Interviewer: The site centres on a phenylalanine in a strand of the target, a bacterial protein of the polyketide cyclase / dehydrase and lipid transport family. We start from these sequences.

Target: MNRVIFTIIGIILATNTMAGPFTYDIQQAGYDFDQYDLKGEATYEIFIDEFQKFPWVEQVGKNTGGSEPTISVKNKESKIDYWVSVIGKPNEYAYLVGIVQPKMVKSMFGLGKEKEVRWVSIYVAERQQTVEDTFKLYFAGKIPELNQELSRLPLFLEQEAR

Starting minibinder: MSEEESEELLTAFIAGLHALIETGVYFGADKEDTYEAFEILLEEYKKIMPPEKNNILESIVEKMKKRLEEEMKKAQ

The predicted pose of the binder on its target:
């Protein structure tokens, strides 16, 4: 009698995990720009764990001729990606955060043909909490709110993404 | 220094570096002259920001030097 109840409870507790639209990957310091450690599904909780455990101190400022260390989250539905990297030295660094989204651009001071490109806007986030709060907005799909928060940060660079 | 003040100074610093890049590329300046302008701007901001920001400021300049080289190559 009790064993049948535990079996039914055990089967019920084998939950469906619904994959969201988010995946993530990690570039280690010195990787080629097209080289990634593919990690799979991302949630805010998965991202926070990876971000807090990542060895930023050991990897920041390495001059290897490759990529800076980066955790990237991709949304396969919206095509809006959000990533975090670093700038500085092991004893004194800030985060860089980048939002990647489609944009119509013109070349030659607005005189060229219009085309749609992947556009990255990169900001300086001096605090870990800023990275965590903005990723929370990203995973919640609150892109206008995310862009509003990012606009308060120092803009590091904008360009066509590779 | 408050966090807001630090963010405002970083914004102005980065905007200044971008303006130097755009001006140097537009007028065909020698890259070494533009590098010197970067160092002048860097030293002015080191005077007004806390010393614990120096490594971040220097790292920003190093990235902007690479950006200048890329932009000057495109203009050739």
């Amino acid at each position: 009698m009790n064993r049948v109840i535990f079996t039914i409870i055990g089967i019920i507790l084998a939950t469906n995990t619904m994959a969201g639209p988010f995946t993530y990957d990690i570039q280690q310091a010195g990787y080629d720009f097209d080289q990634y450690d593919l990690k799979g599904e991302a949630t805010y909780e998965i991202f926070i764990d990876e971000f807090q455990k990542f060895p930023w101190v050991e990897q920041v400022g390495k001059n290897t001729g490759g990529s800076e260390p980066t955790i990237s989250v991709k949304n396969k539905e919206s095509k809006i990606d959000y990533w975090v990297s670093v700038i500085g030295k092991p004893n004194e660094y800030a985060y860089l955060v980048g939002i990647v989204q489609p944009k119509m651009v013109k070349s030659m001071f607005g005189l060229g043909k219009e085309k749609e490109v992947r556009w990255v806007s990169i900001y300086v986030a001096e605090r870990q909490q800023t990275v965590e709060d903005t990723f929370k907005l990203y995973f919640a799909g609150k892109i206008p709110e995310l862009n509003q928060e990012l606009s308060r940060l120092p803009l590091f660079l904008e360009q066509e993404a590779r | 220094m408050s966090e807001e003040e630090s963010e405002e100074l970083l914004t102005a610093f980065i905007a200044g570096l971008h303006a130097l890049i755009e001006t140097g590329v537009y007028f065909g300046a020698d890259k070494e002259d533009t590098y010197e302008a970067f160092e002048i701007l860097l030293e002015e901001y080191k005077k007004i920001m806390p010393p614990e920001k120096n490594n971040i400021l220097e790292s920003i300049v190093e990235k902007m030097k690479k950006r200048l080289e890329e932009e000057m190559k495109k203009a050739q």

Designer: That is the target's Phe156, facing the binder's first and third helices. Every structure and outcome here is computed, with no experimental confirmation. Edited residues are the binder's, and the partners they touch are the target's. The reference is the best design so far.

Interviewer: How do L10A, T11R, K63Y and R67E affect recognition?

Designer: Leu10 touches Glu126 and, like Thr11, Pro154. Lys63 pairs with Glu68 and meets Phe156; Arg67 touches Leu157 and hydrogen-bonds to Gln159. Predicted recognition suffers badly, with no reliable placement. Losing both packing and a salt bridge may be responsible.

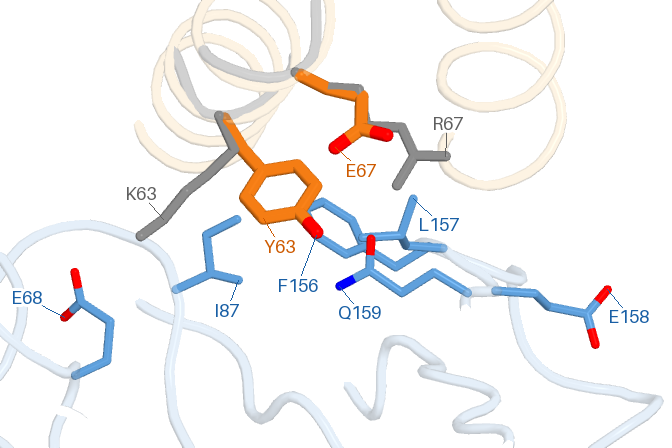
K63Y and R67E laid onto the reference pose, old side chains gray and new orange, with target Glu68, Phe156, Leu157 and Gln159 blue. Throughout, dashed lines are the polar contacts of just the one model drawn; the text goes by what most predictions agree on, which may be fewer bonds.

Interviewer: Estimate whether E52I, K53N, N54Y and I60V improve, impair or maintain binding.

Designer: Glu52 and Asn54 graze Glu92. Lys53 bonds to it through its backbone and pairs with Glu126, while Ile60 rests against Phe156. They likely impair it severely. The binder's position becomes uncertain, perhaps partly because asparagine cannot form that salt bridge.

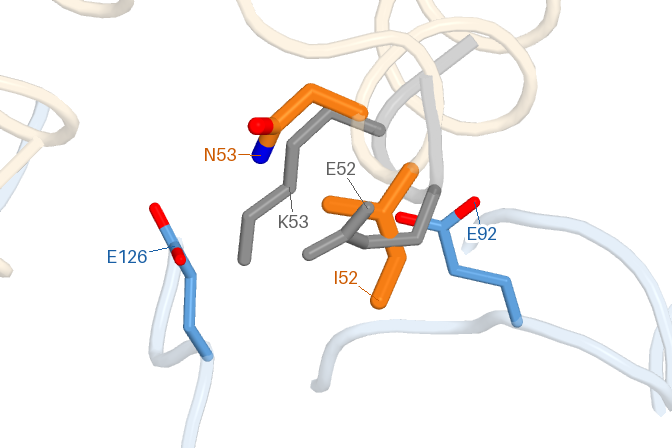
K53N and E52I beside target Glu92 and Glu126.

Interviewer: With E3T, E7N, H18Y and K63V, should we expect improvement?

Designer: Glu3 pairs with Arg127, Glu7 touches Pro154 near the like-charged Glu126, His18 bonds to Phe156's backbone, and Lys63 pairs with Glu68. No, expect a decline. Tyr18 keeps its bond, Asn7 bonds to Arg152's backbone, and Val63 meets Ile87 and Phe156. Those gains probably cannot offset two lost salt bridges and fewer contacts with Glu126 and Glu92.

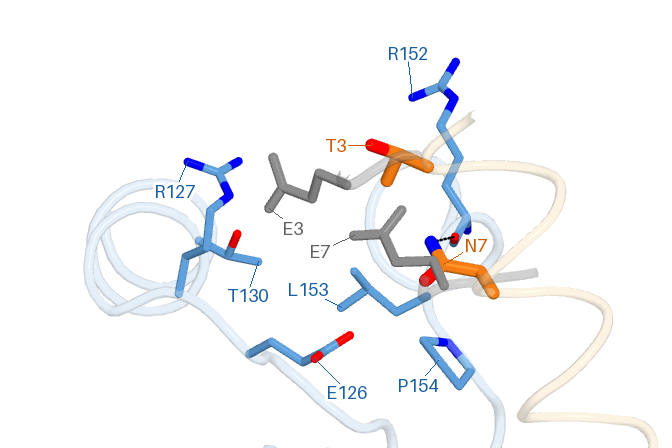
E7N and E3T near target Glu126, Arg127, Arg152 and Pro154.

Interviewer: Are E3Q, E7L, H18Y and R67Q an upgrade?

Designer: The old residues contact Arg127, Pro154, Phe156 and Gln159, respectively. No, a large predicted downgrade. With no dependable pose, the cause stays unclear.

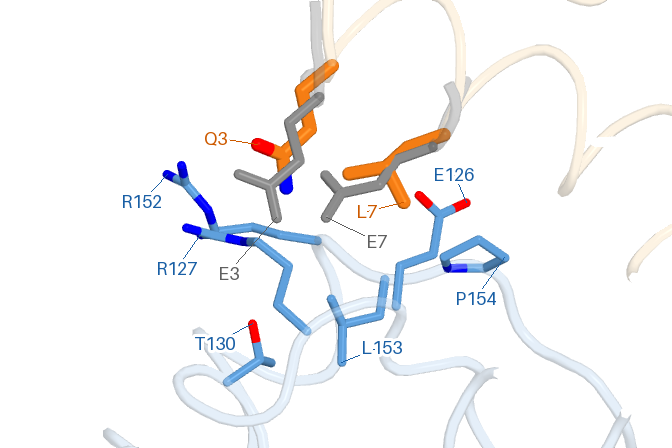
E7L and E3Q near target Glu126, Arg127 and Pro154.

Interviewer: Help me understand the effect of N55S and K66R.

Designer: Asn55 lies against Lys89 and hydrogen-bonds to Asn91 and Glu92; Lys66 has no steady partner. Predicted recognition improves, and both edits enter the reference. Ser55 bonds to the backbones of Lys89 and Glu92, so it may fit this target loop better. Arg66 still lacks a partner, though its contribution is not isolated.

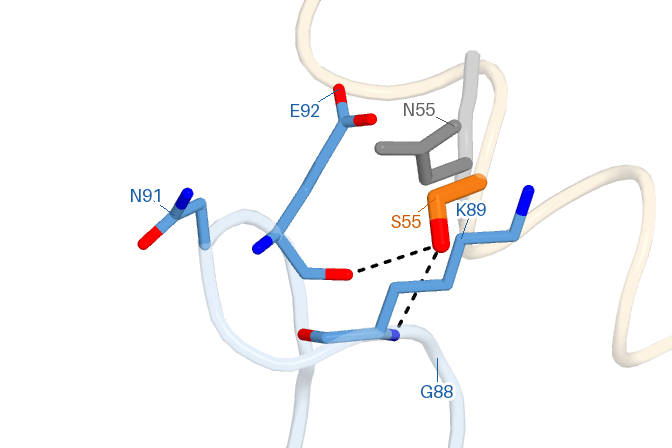
N55S beside target Lys89, Asn91 and Glu92.

Interviewer: What is your estimate for E3S, I14T and P51N?

Designer: Glu3 pairs with Arg127, Ile14 nestles against Leu155 and Phe156, and Pro51 skims Glu92. They likely impair binding greatly, leaving no trustworthy pose. A smaller, polar threonine may suit that greasy patch poorly.

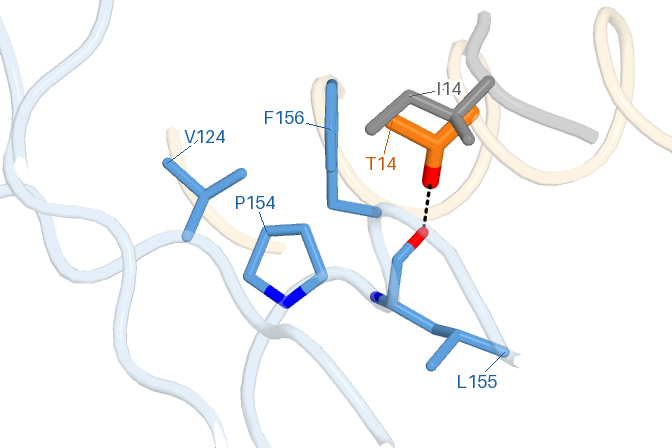
I14T near target Leu155 and Phe156.

Interviewer: If we combined I14T with E3K and S59N, should the binder improve?

Designer: Glu3 and Ile14 have those same partners, and Ser59 touches Ile87. No, expect a steep decline. Placement is again uncertain. Besides the threonine, Lys3 could repel Arg127.

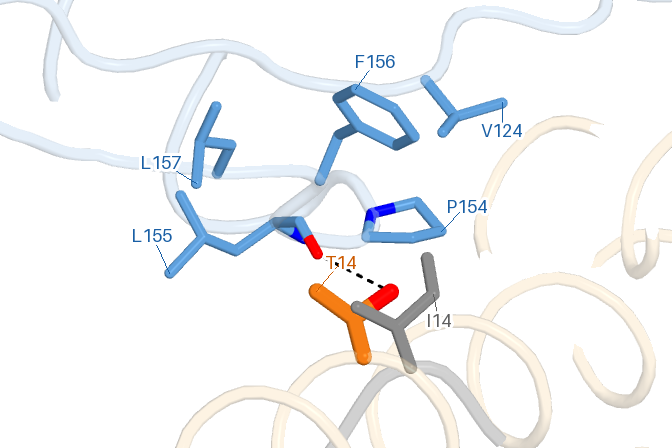
I14T near target Val124, Leu155, Phe156 and Leu157.

Interviewer: Are I14M and I60F an upgrade?

Designer: Both isoleucines touch Phe156, and Ile60 now also meets Ile87. No, a major predicted downgrade, without a settled pose. Both replacements are hydrophobic, which suggests that shape matters too.

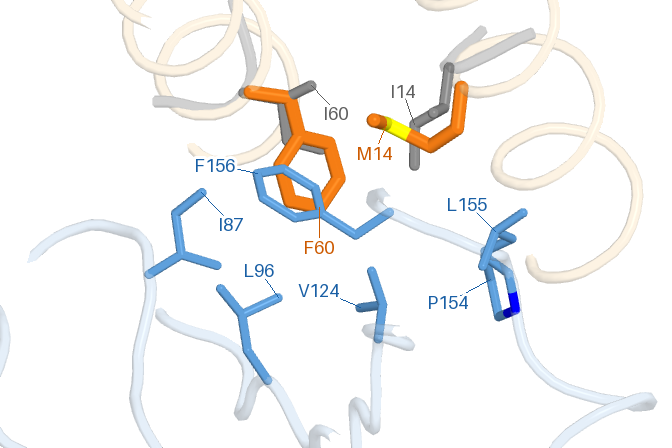
I14M and I60F around target Ile87, Val124 and Phe156.

Interviewer: How do I14A and S59K affect recognition?

Designer: Ile14 covers Leu155 and Phe156, and Ser59 adjoins Ile87. Predicted recognition suffers heavily, with no convincing placement. Alanine could leave a gap, while lysine brings bulk and charge to a hydrophobic neighbour.

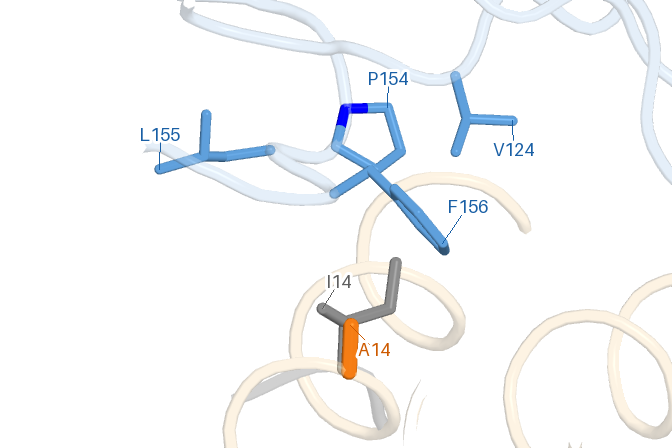
I14A laid onto the reference pose near target Leu155 and Phe156.

Interviewer: Estimate the effect of E58W and I60V.

Designer: Glu58 forms a salt bridge with Lys89, and Ile60 spans Ile87 and Phe156. They likely impair binding sharply. The pose is unreliable, plausibly because the charge pair goes and valine fills less space.

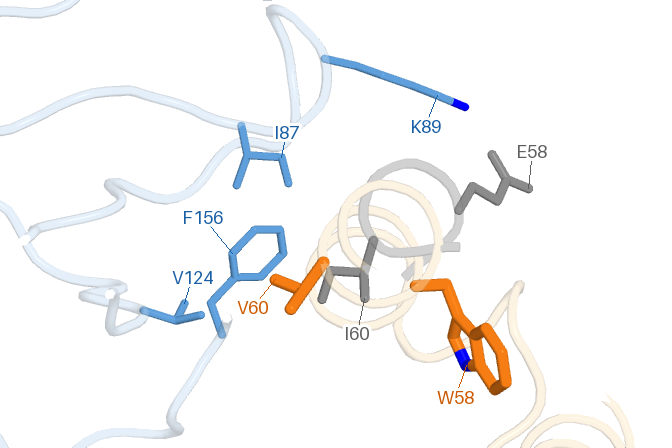
I60V and E58W near target Ile87, Lys89 and Phe156.

Interviewer: Should we expect improvement from L10W, S55N, I56R and M64L?

Designer: Leu10 touches Glu126 and Pro154, Ser55 holds Lys89 and Glu92, Ile56 meets Tyr93 and Ala94, and Met64 touches Phe156. No, expect a large decline. No clear pose emerges; tryptophan's bulk or arginine's charge might disrupt the packing.

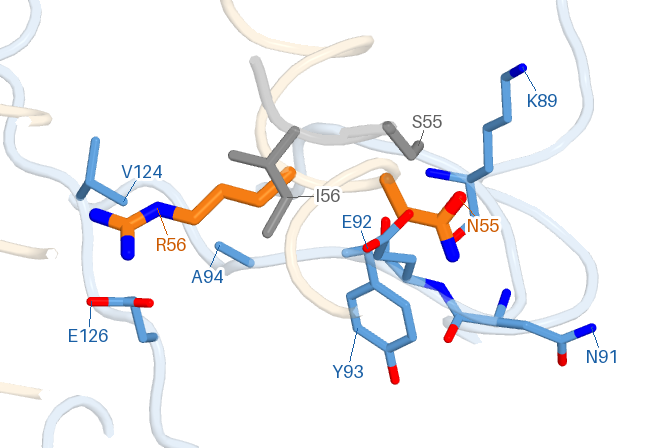
S55N and I56R laid onto the reference pose near target Lys89, Glu92, Tyr93 and Ala94.

Interviewer: Are K53H and S55K an upgrade?

Designer: Lys53 pairs with Glu126, and Ser55 bonds to the loop's backbone. No, a predicted downgrade. His53 hydrogen-bonds to Glu126 and Glu92, but the salt bridge goes. Lys55 retains packing and its own backbone bond to Glu92, yet its charge beside Lys89 may hurt.

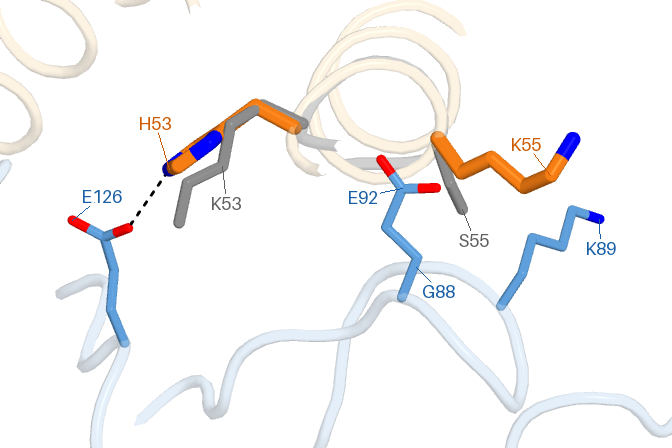
S55K and K53H beside target Lys89, Glu92 and Glu126.

Interviewer: What do E52S, R67H and K74R do to recognition?

Designer: Glu52 grazes Glu92, Arg67 contacts Leu157 and Gln159, and Lys74 has no steady partner. Predicted recognition improves, and all three are carried forward. His67 keeps Leu157 but loses the Gln159 bond, Arg74 brushes Gln159, and Lys63 gains packing against Glu68. Ser52 still only grazes Glu92, perhaps with less repulsion. The contacts alone don't explain the gain.

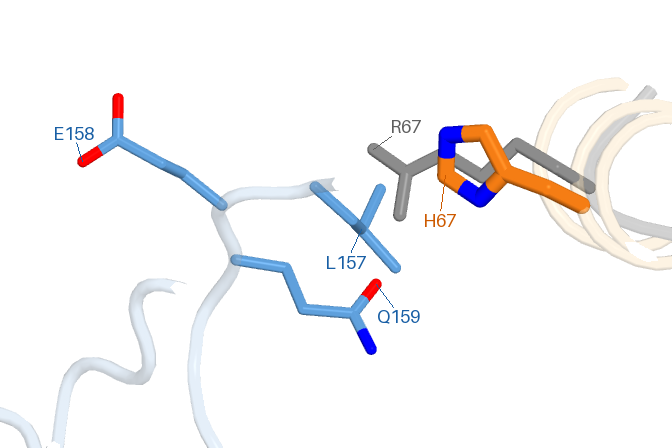
R67H beside target Leu157, Glu158 and Gln159.

Interviewer: Estimate whether E7A, T11A, S52G and S55L improve, impair or maintain binding.

Designer: Glu7 and Thr11 touch Pro154, Ser52 skims Glu92, and Ser55 contacts Lys89 and Glu92. They likely improve it, making this the reference. Both alanines keep Pro154, Gly52 stays peripheral, and Leu55 lies against Lys89 and Glu92. Leu10 trades Glu126 for Val124 and Ile56 gains a backbone bond to Glu92, while Glu3 and Ser6 loosen their hold. Smaller side chains may let the first helix settle better, but credit is shared.

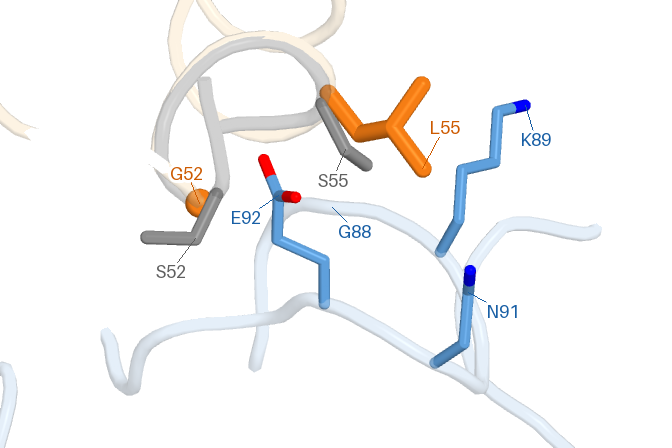
S55L and S52G beside target Gly88, Lys89, Asn91 and Glu92.

Interviewer: If we introduced H18N and I60L, should the binder improve?

Designer: His18 bonds to Phe156's backbone and touches Leu157; Ile60 spans Ile87 and Phe156. No, expect a large decline. Asn18 keeps the bond but loses Leu157, Leu60 keeps both partners, and Lys63 shifts its packing from Glu68 to Leu96. Subtle fit may matter, since these changes hardly explain such a drop.

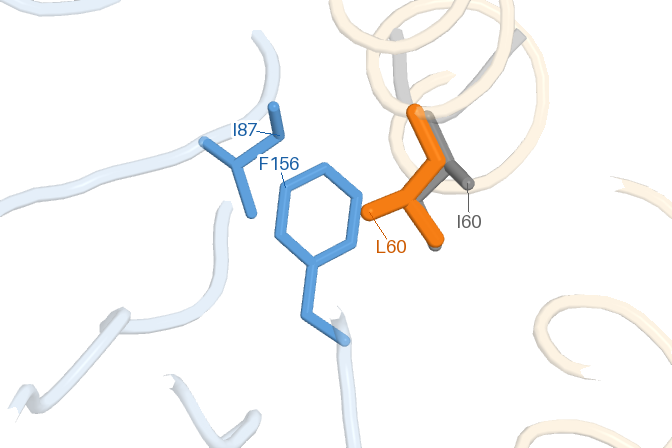
I60L beside target Ile87 and Phe156.

Interviewer: Are E3K, L10K, H18F and I60S an upgrade?

Designer: Glu3 now just brushes Arg127, Leu10 touches Val124 and Pro154, and His18 and Ile60 flank Phe156. No, a severe predicted downgrade, with uncertain placement. Lysine and serine probably suit those hydrophobic contacts poorly, and phenylalanine's ring cannot replace histidine's hydrogen bond.

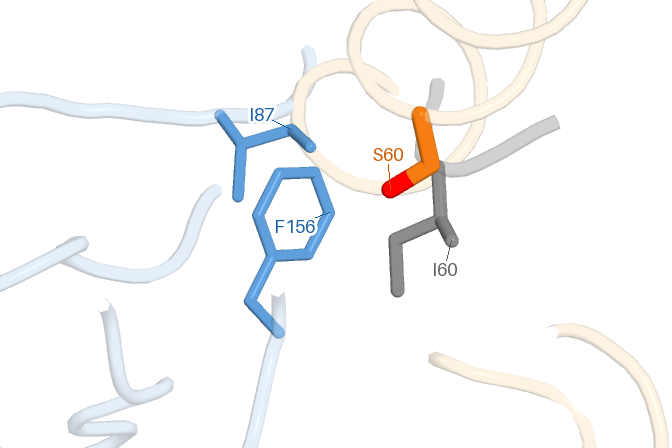
I60S laid onto the reference pose near target Ile87 and Phe156.

Interviewer: How do S6Q, A7L and H18Y affect recognition?

Designer: Ser6 grazes Glu126, Ala7 touches Pro154, and His18 contacts Phe156 and Leu157. Predicted recognition suffers greatly, and the pose is no longer dependable. All three side chains grow, so crowding is possible.

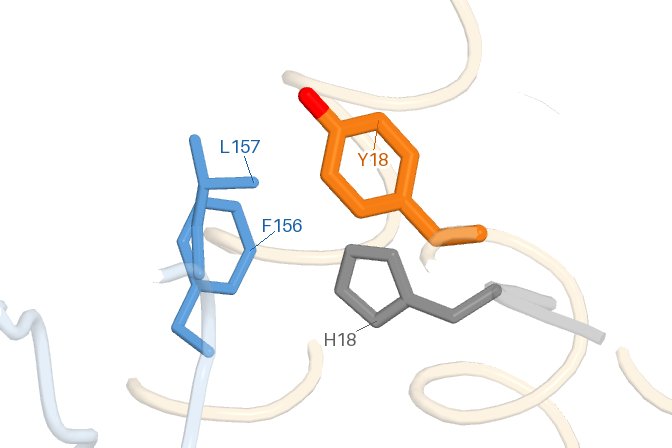
H18Y laid onto the reference pose near target Phe156 and Leu157.

Interviewer: Which design is best overall?

Designer: The one carrying E7A, T11A, E52G, N55L, K66R, R67H and K74R. It is predicted to be far better than the start, with a confidently modelled interface.

Final minibinder: MSEEESAELLAAFIAGLHALIETGVYFGADKEDTYEAFEILLEEYKKIMPPGKNLILESIVEKMKRHLEEEMKRAQ

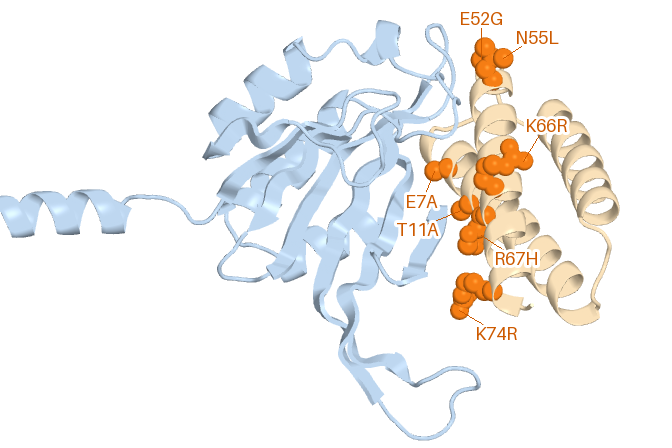
The final complex, target pale blue and binder pale orange, with side chains that differ from the start as orange spheres.

Interviewer: What does this target want from a binder?

Designer: The predictions favor surrounding the target's Phe156 with the binder's hydrophobic Ile14, Ile60 and Met64, with His18 bonding to its backbone. They favor Leu10 and small residues at 7 and 11 against the target's Pro154, and His67 against Leu157. At the target's Lys89 and Glu92, they favor an uncharged residue at 55, such as leucine, and backbone hydrogen bonds from binder residues 53 to 56. Binder Ile56 covers Tyr93, a small Ser59 meets Ile87, and Lys53 and Lys63 pair with Glu126 and Glu68.

They disfavor removing those lysines, putting charge into hydrophobic contacts, or replacing Ile14, His18 or Ile60, even conservatively. Because edits always come in groups, each preference remains an inference.